The starting design is a 63-residue helical minibinder set against a DUF4259 domain-containing protein from Xanthomonadaceae.

Target: MGAWGHGSFENDDACDLVCDLTECTDLSMLEEALRAAINPDDYLEAPEAGRAVAAAEVVLALLGQPTDALAEEEELLAWVKARNQVPSATLLSLAQLAVQRVQADDCELRELKEESGSLDEWMAEVDRLQAGLRAAGGAAG

Starting design: QSFYERMGERYTEMIDEVFDRLDEIENEGGSAEEERFLLYLLAELLMNRRRTQKIIRALRAAQ

Modelled complex:
């Protein structure tokens, strides 16, 4: 498992998601990634958590509110801006639930951030993502 | 198998059923109101399953 920073896209799992997205014609890869983080009943492993965070970032960006983490990825931001596909209410809700799950206990990604002394920095980035997702749900009203 | 472990299994079954119904709405159509209700229910089921798992662990730790 490779990570070279604490940003949502500074890891191999996020890069794998981005590669998968550029080969798809719909948003099903985003939904699959988000459900993989929600569905486990006990322990959430780091690959699934990292992939779900990246998927949630893409959902928010498709709603017009990319975080700084995604905006720093020039090619991904361009892909998002070129795509004219709006996430469904279900996809947005899954993103919100997945991000909430990743921040909870019994998540390997969270445990790795604690062990590396990066928890506060990582949580601040994930909190901004969660806040953006909540605002996007309210703005749709 | 304890009562709480059976509860956890029941929550997982209900969560799977909610996902199956959301998939049907996506593929065959359905009402937006039903979709919103299913998403609300999904959030509640996930929360309750997490609570149940914490109870199971607390009981195991007490033994």
């Amino acid at each position: 498992m490779g990570a070279w920073g604490h940003g949502s896209f500074e890891n191999d799992d996020a890069c794998d998601l981005v590669c998968d997205l550029t080969e798809c014609t719909d948003l099903s890869m985003l939904e699959e990634a988000l459900r993989a983080a929600i569905n486990p009943d006990d322990y959430l492993e780091a690959p699934e958590a990292g992939r779900a965070v990246a998927a949630a970032e893409v959902v928010l960006a498709l709603l017009g509110q990319p975080t700084d983490a995604l905006a720093e990825e020039e090619e991904l931001l361009a892909w998002v801006k070129a795509r004219n596909q709006v996430p469904s209410a279900t996809l947005l809700s899954l993103a919100q639930l997945a991000v909430q799950r990743v921040q909870a206990d019994d998540c390997e990604l969270r445990e790795l951030k604690e062990e590396s002394g990066s928890l506060d920095e990582w949580m601040a980035e994930v909190d901004r993502l969660q806040a953006g997702l909540r605002a996007a749900g309210g703005a749709a009203g | 198998q304890s009562f709480y472990e059976r509860m956890g299994e029941r929550y997982t079954e209900m969560i799977d059923e909610v996902f199956d119904r959301l998939d049907e709405i996506e593929n065959e159509g359905g009402s937006a109101e039903e979709e919103r209700f299913l998403l609300y229910l999904l959030a509640e089921l996930l929360m309750n399953r997490r609570r149940t798992q914490k109870i199971i662990r607390a009981l195991r730790a007490a033994q």

The binder's second helix makes most of the contacts, running from target T90, past hydrophobic L97 and I38, to acidic loops bearing target D41, D42, D105 and D106. Its first helix meets target R35 and L94. Every structure here is computed, and every verdict on binding comes from a predicted interface, not a measurement.

Each step mutates the parent, the best design so far. Residues belong to the binder unless marked as the target's.

## Step 1: Position 13

E13, on the first helix, has no steady target contact. Is a variant with E to R at position 13 a stronger or weaker binder than the parent?

Prediction: Neither, about on par. R13 also finds no partner, which probably explains the indifference to charge. The parent stays.

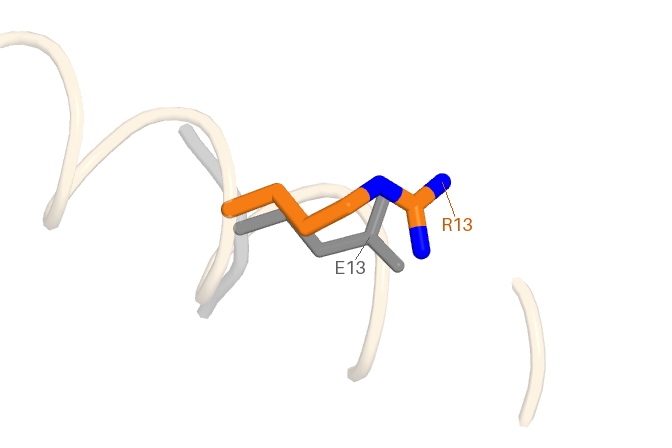
E to R at position 13, with no target residue near enough to draw; close-ups show old side chains gray, new ones orange and target residues blue. Dashes in these pictures mark polar contacts in a single prediction; the text counts only contacts that most of the models share.

## Step 2: Positions 8, 47 and 51

Take G to H at position 8, M to E at 47 and R to K at 51, all sites without steady target contact. Can this variant out-bind the parent?

Prediction: Yes, it can. H8 packs against target D41 and hydrogen-bonds to it, while E47 and K51 make no lasting contact. R49 trades backbone bonds to target I38 and P40 for another bond to target N39, and L46 loses target L97. The histidine is a plausible cause, but it is not tested alone. All three mutations carry forward.

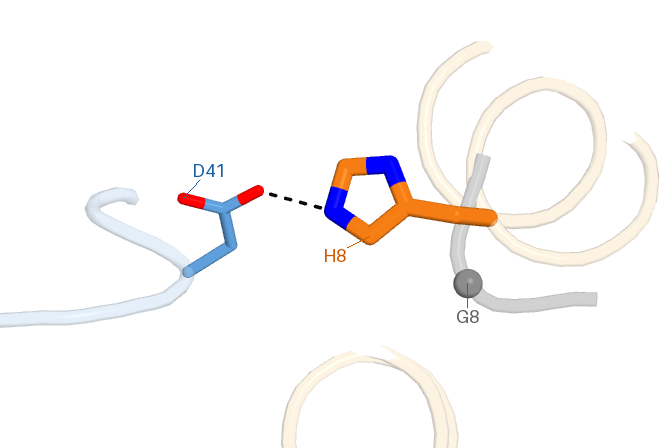
G to H at position 8, with target D41.

## Step 3: Positions 26, 46 and 54

E26 lies near like-charged target E31, L46 packs against target I38, and K54 forms a salt bridge with target D105. Gain, loss or no change from E to A at position 26, L to M at 46 and K to R at 54?

Prediction: A large loss. M46 reaches target I38 and L97, but A26 and R54 have no steady partners, and R50 also loses target D105. Those broken salt bridges may outweigh the added packing.

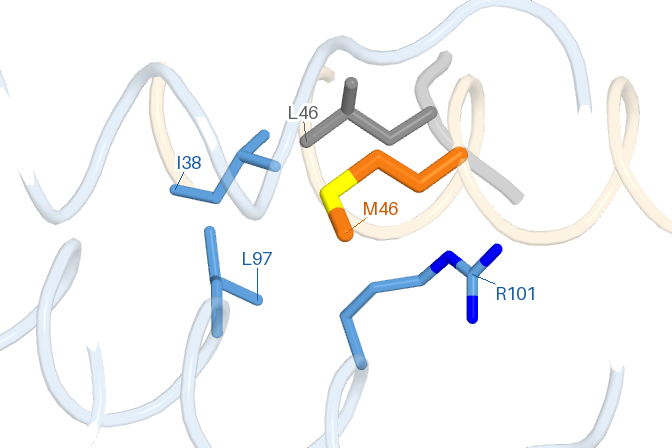
L to M at position 46, with target I38, L97 and R101.

## Step 4: Positions 12 and 26

T12 makes no steady contact, and E26 faces target E31. With T to S at position 12 and E to K at 26, would you call the result stronger or weaker?

Prediction: Neither; comparable to before. S12 stays uninvolved and K26 pairs with target E31, while R49 loses a hydrogen bond to target N39. Neither mutation is kept.

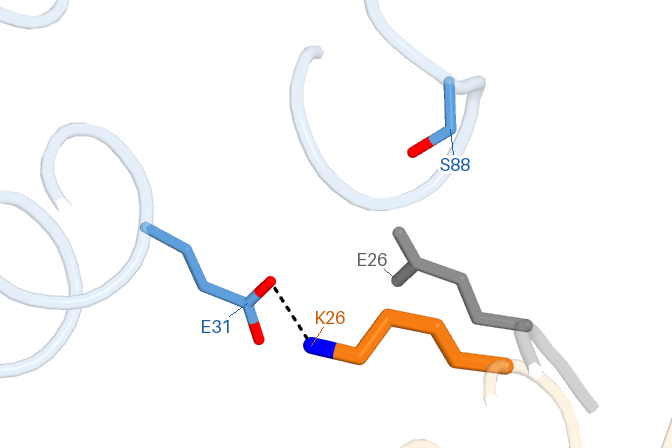
E to K at position 26, with target E31 and S88.

## Step 5: Positions 19 and 46

F19 rests against target R35, I38 and L94, and L46 against target I38. Does F to S at position 19, with L to V at 46, reduce binding?

Prediction: Yes, sharply. The model cannot place the binder reliably. Shrinking both side chains probably strips away essential hydrophobic packing, though their shares cannot be separated.

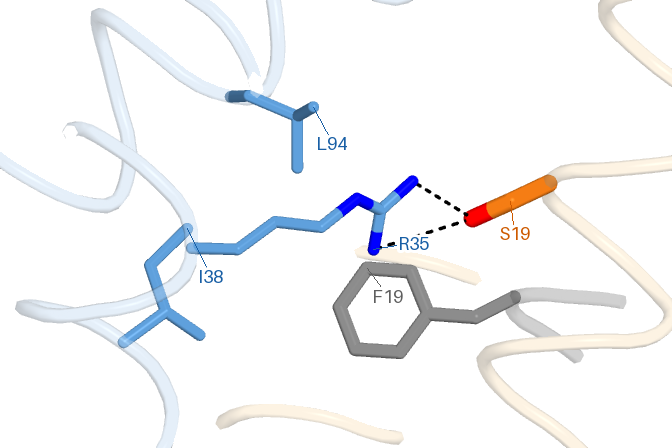
F to S at position 19, with target R35, I38 and L94.

## Step 6: Position 26

E26 still sits beside target E31. Is E to K at position 26, alone, stronger or weaker than the parent?

Prediction: Neither, about level. The salt bridge to target E31 forms again, and R49 again loses a bond to target N39. These may cancel, or an exposed charge pair may be worth little in water. E26 stays.

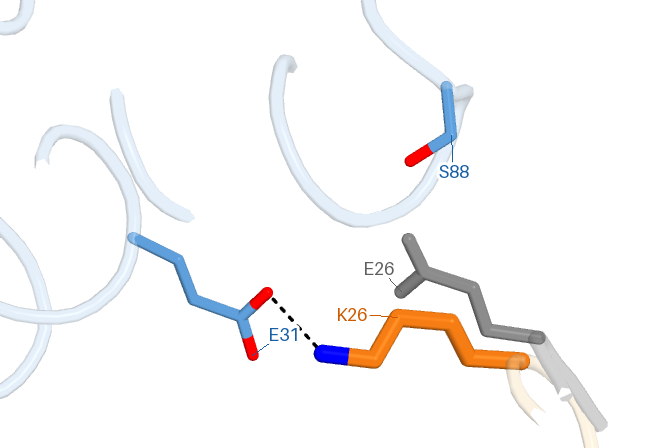
E to K at position 26, with target E31 and S88.

## Step 7: Position 49

R49, on the second helix, hydrogen-bonds to target N39, including its backbone, and lies against target D41. Can R to A at position 49 out-bind the parent?

Prediction: No, it falls far short. A49 only packs against target P40. A methyl group has neither arginine's reach nor its hydrogen-bond donors, which this loop appears to need.

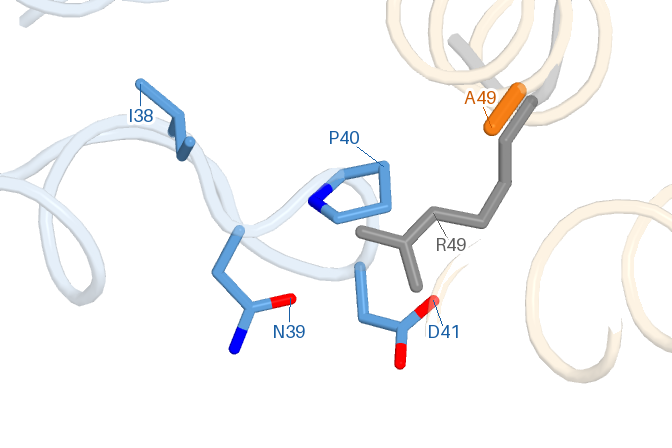
R to A at position 49, with target I38, N39, P40 and D41.

## Step 8: Position 23

D23, on the first helix, pairs with target R35, although target E31 is close. Gain, loss or no change from D to Y at position 23?

Prediction: Loss. Y23 finds no steady partner, and new hydrogen bonds from E26 to target S88 and T90 do not compensate. The salt bridge seems worth the nearby repulsion.

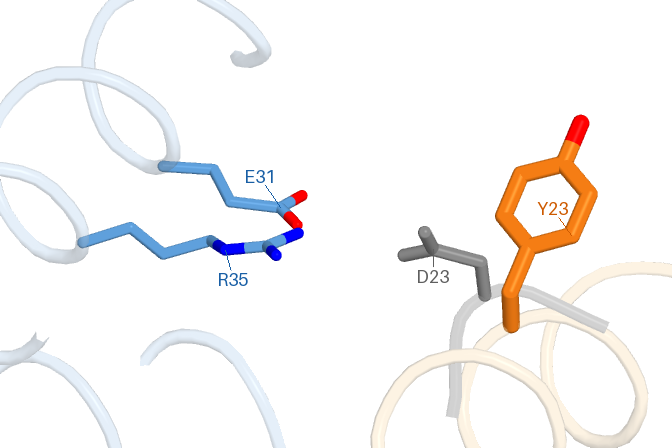
D to Y at position 23, with target E31 and R35.

## Step 9: Positions 35 and 57

At opposite ends of the second helix, E35 hydrogen-bonds to target T90 and R57 bridges target D42 and D106. Would you call E to I at position 35, with R to Q at 57, stronger or weaker?

Prediction: Much weaker. I35 only grazes target T90, and Q57 hardly meets target D42. Although K54 picks up target D106, two polar anchors disappear, and either could account for the drop.

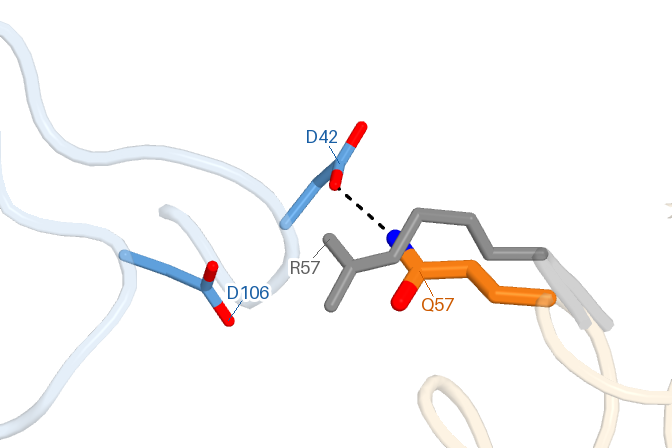
R to Q at position 57, with target D42 and D106.

## Step 10: Positions 19 and 54

F19 covers target R35, I38 and L94, while K54 pairs with target D105. Does F to Y at position 19, with K to W at 54, reduce binding?

Prediction: Yes, greatly. Y19 keeps target R35 and hydrogen-bonds to target N39, but leaves I38 and L94. W54 bonds to target D106, yet both salt bridges to target D105 vanish. The new bonds apparently cannot replace the lost packing and charge pairs.

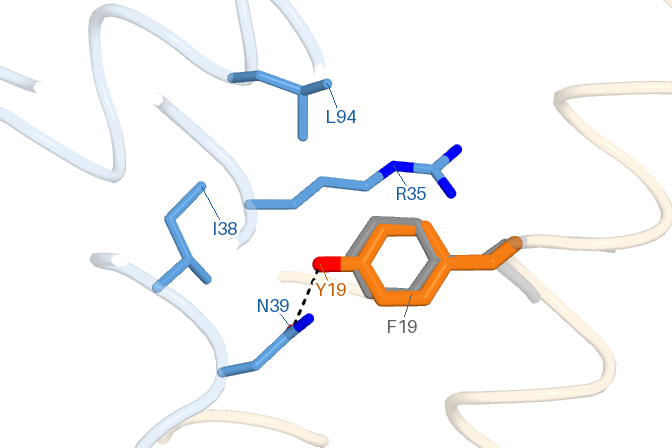
F to Y at position 19, with target R35, I38, N39 and L94.

## Step 11: Positions 42 and 46

Midway along the second helix, L42 meets target L97 and L46 meets target I38. Is L to S at position 42, with L to I at 46, stronger or weaker than the parent?

Prediction: Far weaker. No dependable bound arrangement emerges. Serine is small and polar for this hydrophobic patch, and isoleucine's branching may fit poorly; either could be responsible.

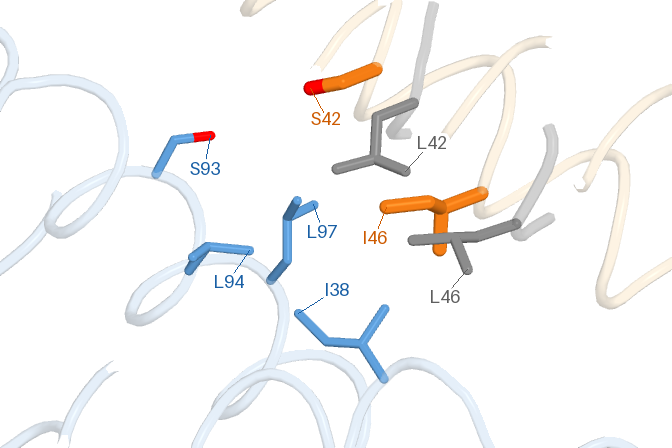
L to S at position 42 and L to I at 46, with target I38, S93, L94 and L97.

## Step 12: Position 44

E44, on the second helix, has no steady target contact. Can E to V at position 44 out-bind the parent?

Prediction: Yes, it can. V44 has no steady partner either, so contacts do not explain the gain. Better packing within the binder, or less negative charge near an acidic target, is possible. V44 joins the parent.

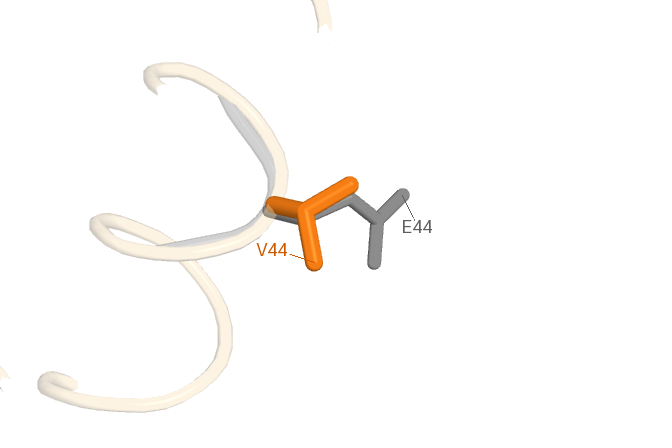
E to V at position 44, with no target residue near enough to draw.

## Step 13: Position 54

K54 holds its salt bridge to target D105. Gain, loss or no change from K to S at position 54?

Prediction: Loss. S54 makes no steady contact, and R50 also lets go of target D105. The same double loss accompanied arginine and tryptophan here, suggesting that lysine's fit matters along with its charge.

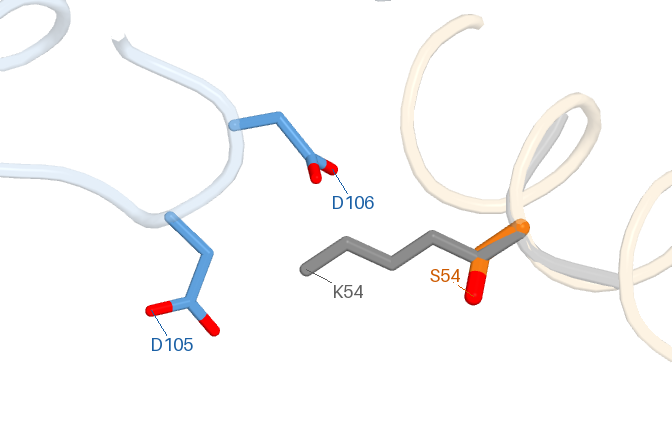
K to S at position 54, with target D105 and D106.

## Step 14: Positions 13 and 53

E13 is away from the interface, and Q53 lies against target D42. Would you call E to R at position 13, with Q to M at 53, stronger or weaker?

Prediction: Neither; much as before. R13 remains unpartnered, M53 spans target D41 and D42, and R50 adds a salt bridge to target D106. The extra contacts bring no clear benefit, so the parent stays.

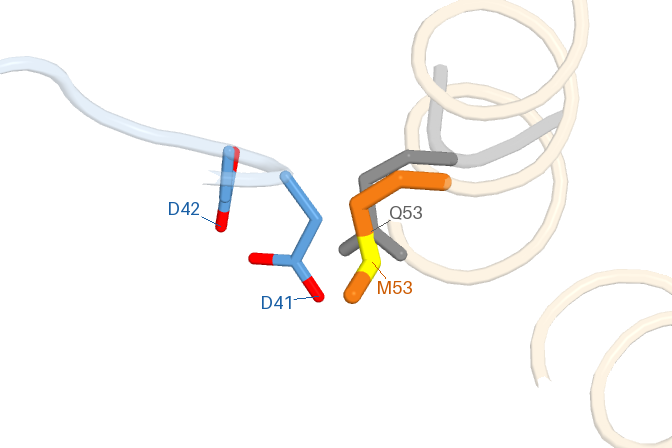
Q to M at position 53, with target D41 and D42.

## Step 15: Positions 39 and 53

L39 sits against target T90 and S93, and Q53 against target D42. Does L to N at position 39, with Q to M at 53, reduce binding?

Prediction: No, it increases it. N39 keeps leucine's contacts and hydrogen-bonds to target T90, while M53 again covers target D41 and D42. The previous tie points toward asparagine, whose amide suits these hydroxyl-bearing neighbours, though the mutations may cooperate. Both carry forward.

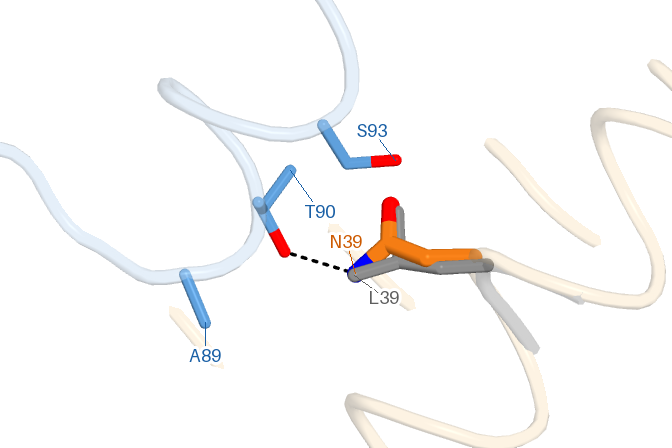
L to N at position 39, with target A89, T90 and S93.

## Step 16: Positions 44 and 53

V44 has no steady target contact, while M53 touches target D41 and D42. Is V to E at position 44, with M to Q at 53, stronger or weaker than the parent?

Prediction: Weaker. E44 makes no contact, and Q53 retains only target D42. This fits valine's earlier benefit, although losing methionine may contribute. V44 and M53 stay.

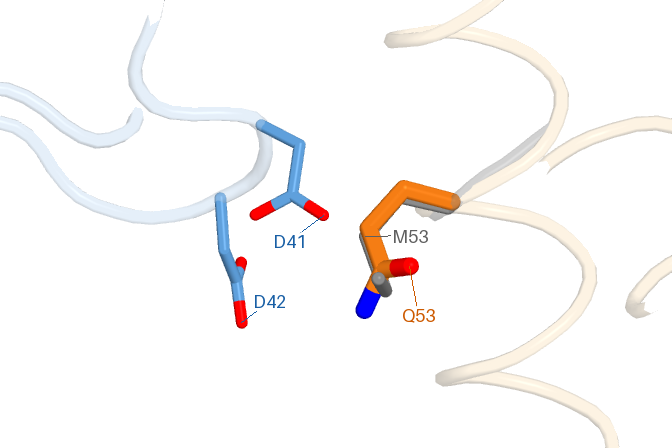
M to Q at position 53, with target D41 and D42.

## Step 17: Positions 39 and 53

N39 hydrogen-bonds to target T90 and touches target S93, while M53 spans target D41 and D42. Can N to F at position 39, with M to Q at 53, out-bind the parent?

Prediction: No, it falls far short. F39 extends its packing to target L94 and L97 but loses the hydrogen bond, and Q53 gives up target D41. A bulky ring probably suits this polar spot poorly, though it is not tested alone.

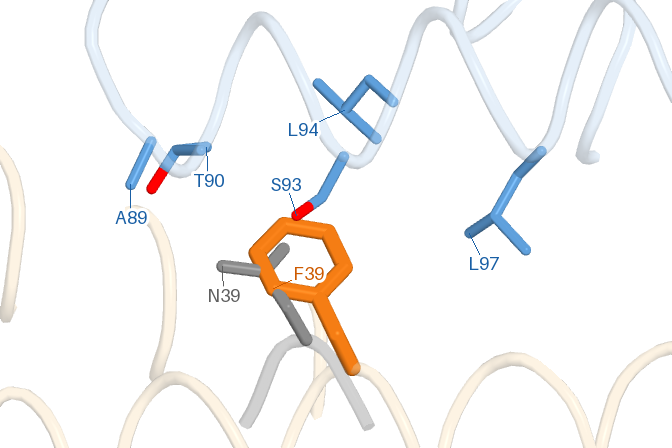
N to F at position 39, with target A89, T90, S93, L94 and L97.

## Step 18: Position 50

R50 pairs with target D105 while lying against like-charged target R101. Gain, loss or no change from R to I at position 50?

Prediction: A large loss. I50 still touches target R101 but cannot form the salt bridge, which appears to matter more than relieving the repulsion.

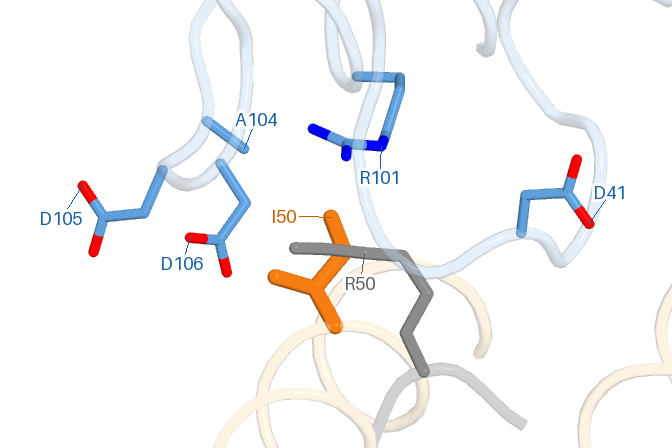
R to I at position 50, with target D41, R101, A104, D105 and D106.

## What the target wants

The best design comes from step 15 and carries H8, N39, V44, E47, K51 and M53. It is predicted to bind far better than the start, with a confidently modelled interface.

Final design: QSFYERMHERYTEMIDEVFDRLDEIENEGGSAEEERFLNYLLAVLLENRRKTMKIIRALRAAQ

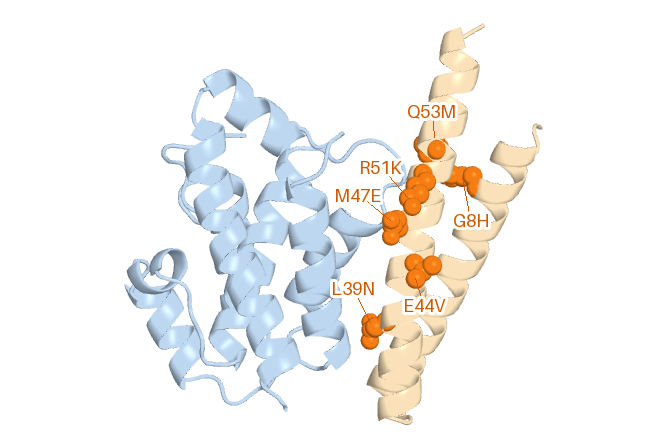
The final complex, target pale blue and binder pale orange, with side chains that differ from the start as orange spheres.

The predictions favor a hydrophobic centre with polar anchors around it. F19, L42 and L46 supply the packing against target R35, L97 and I38, though the evidence comes from combined mutations. The target's loops call for long, basic side chains: R49 at target N39, R50 and K54 at target D105, and probably R57 at target D42 and D106.

Elsewhere, the models favor acidic D23 opposite target R35 and hydrogen-bonding E35 and N39 at target T90. Valine at 44 helps without direct contact, while H8 and M53, beside target D41, have less certain individual value.

Avoid shrinking the central hydrophobic residues, putting a bulky ring at 39, or sacrificing a salt bridge to escape a neighbouring like charge. Reversing the charge at 13 or 26 brings no predicted gain.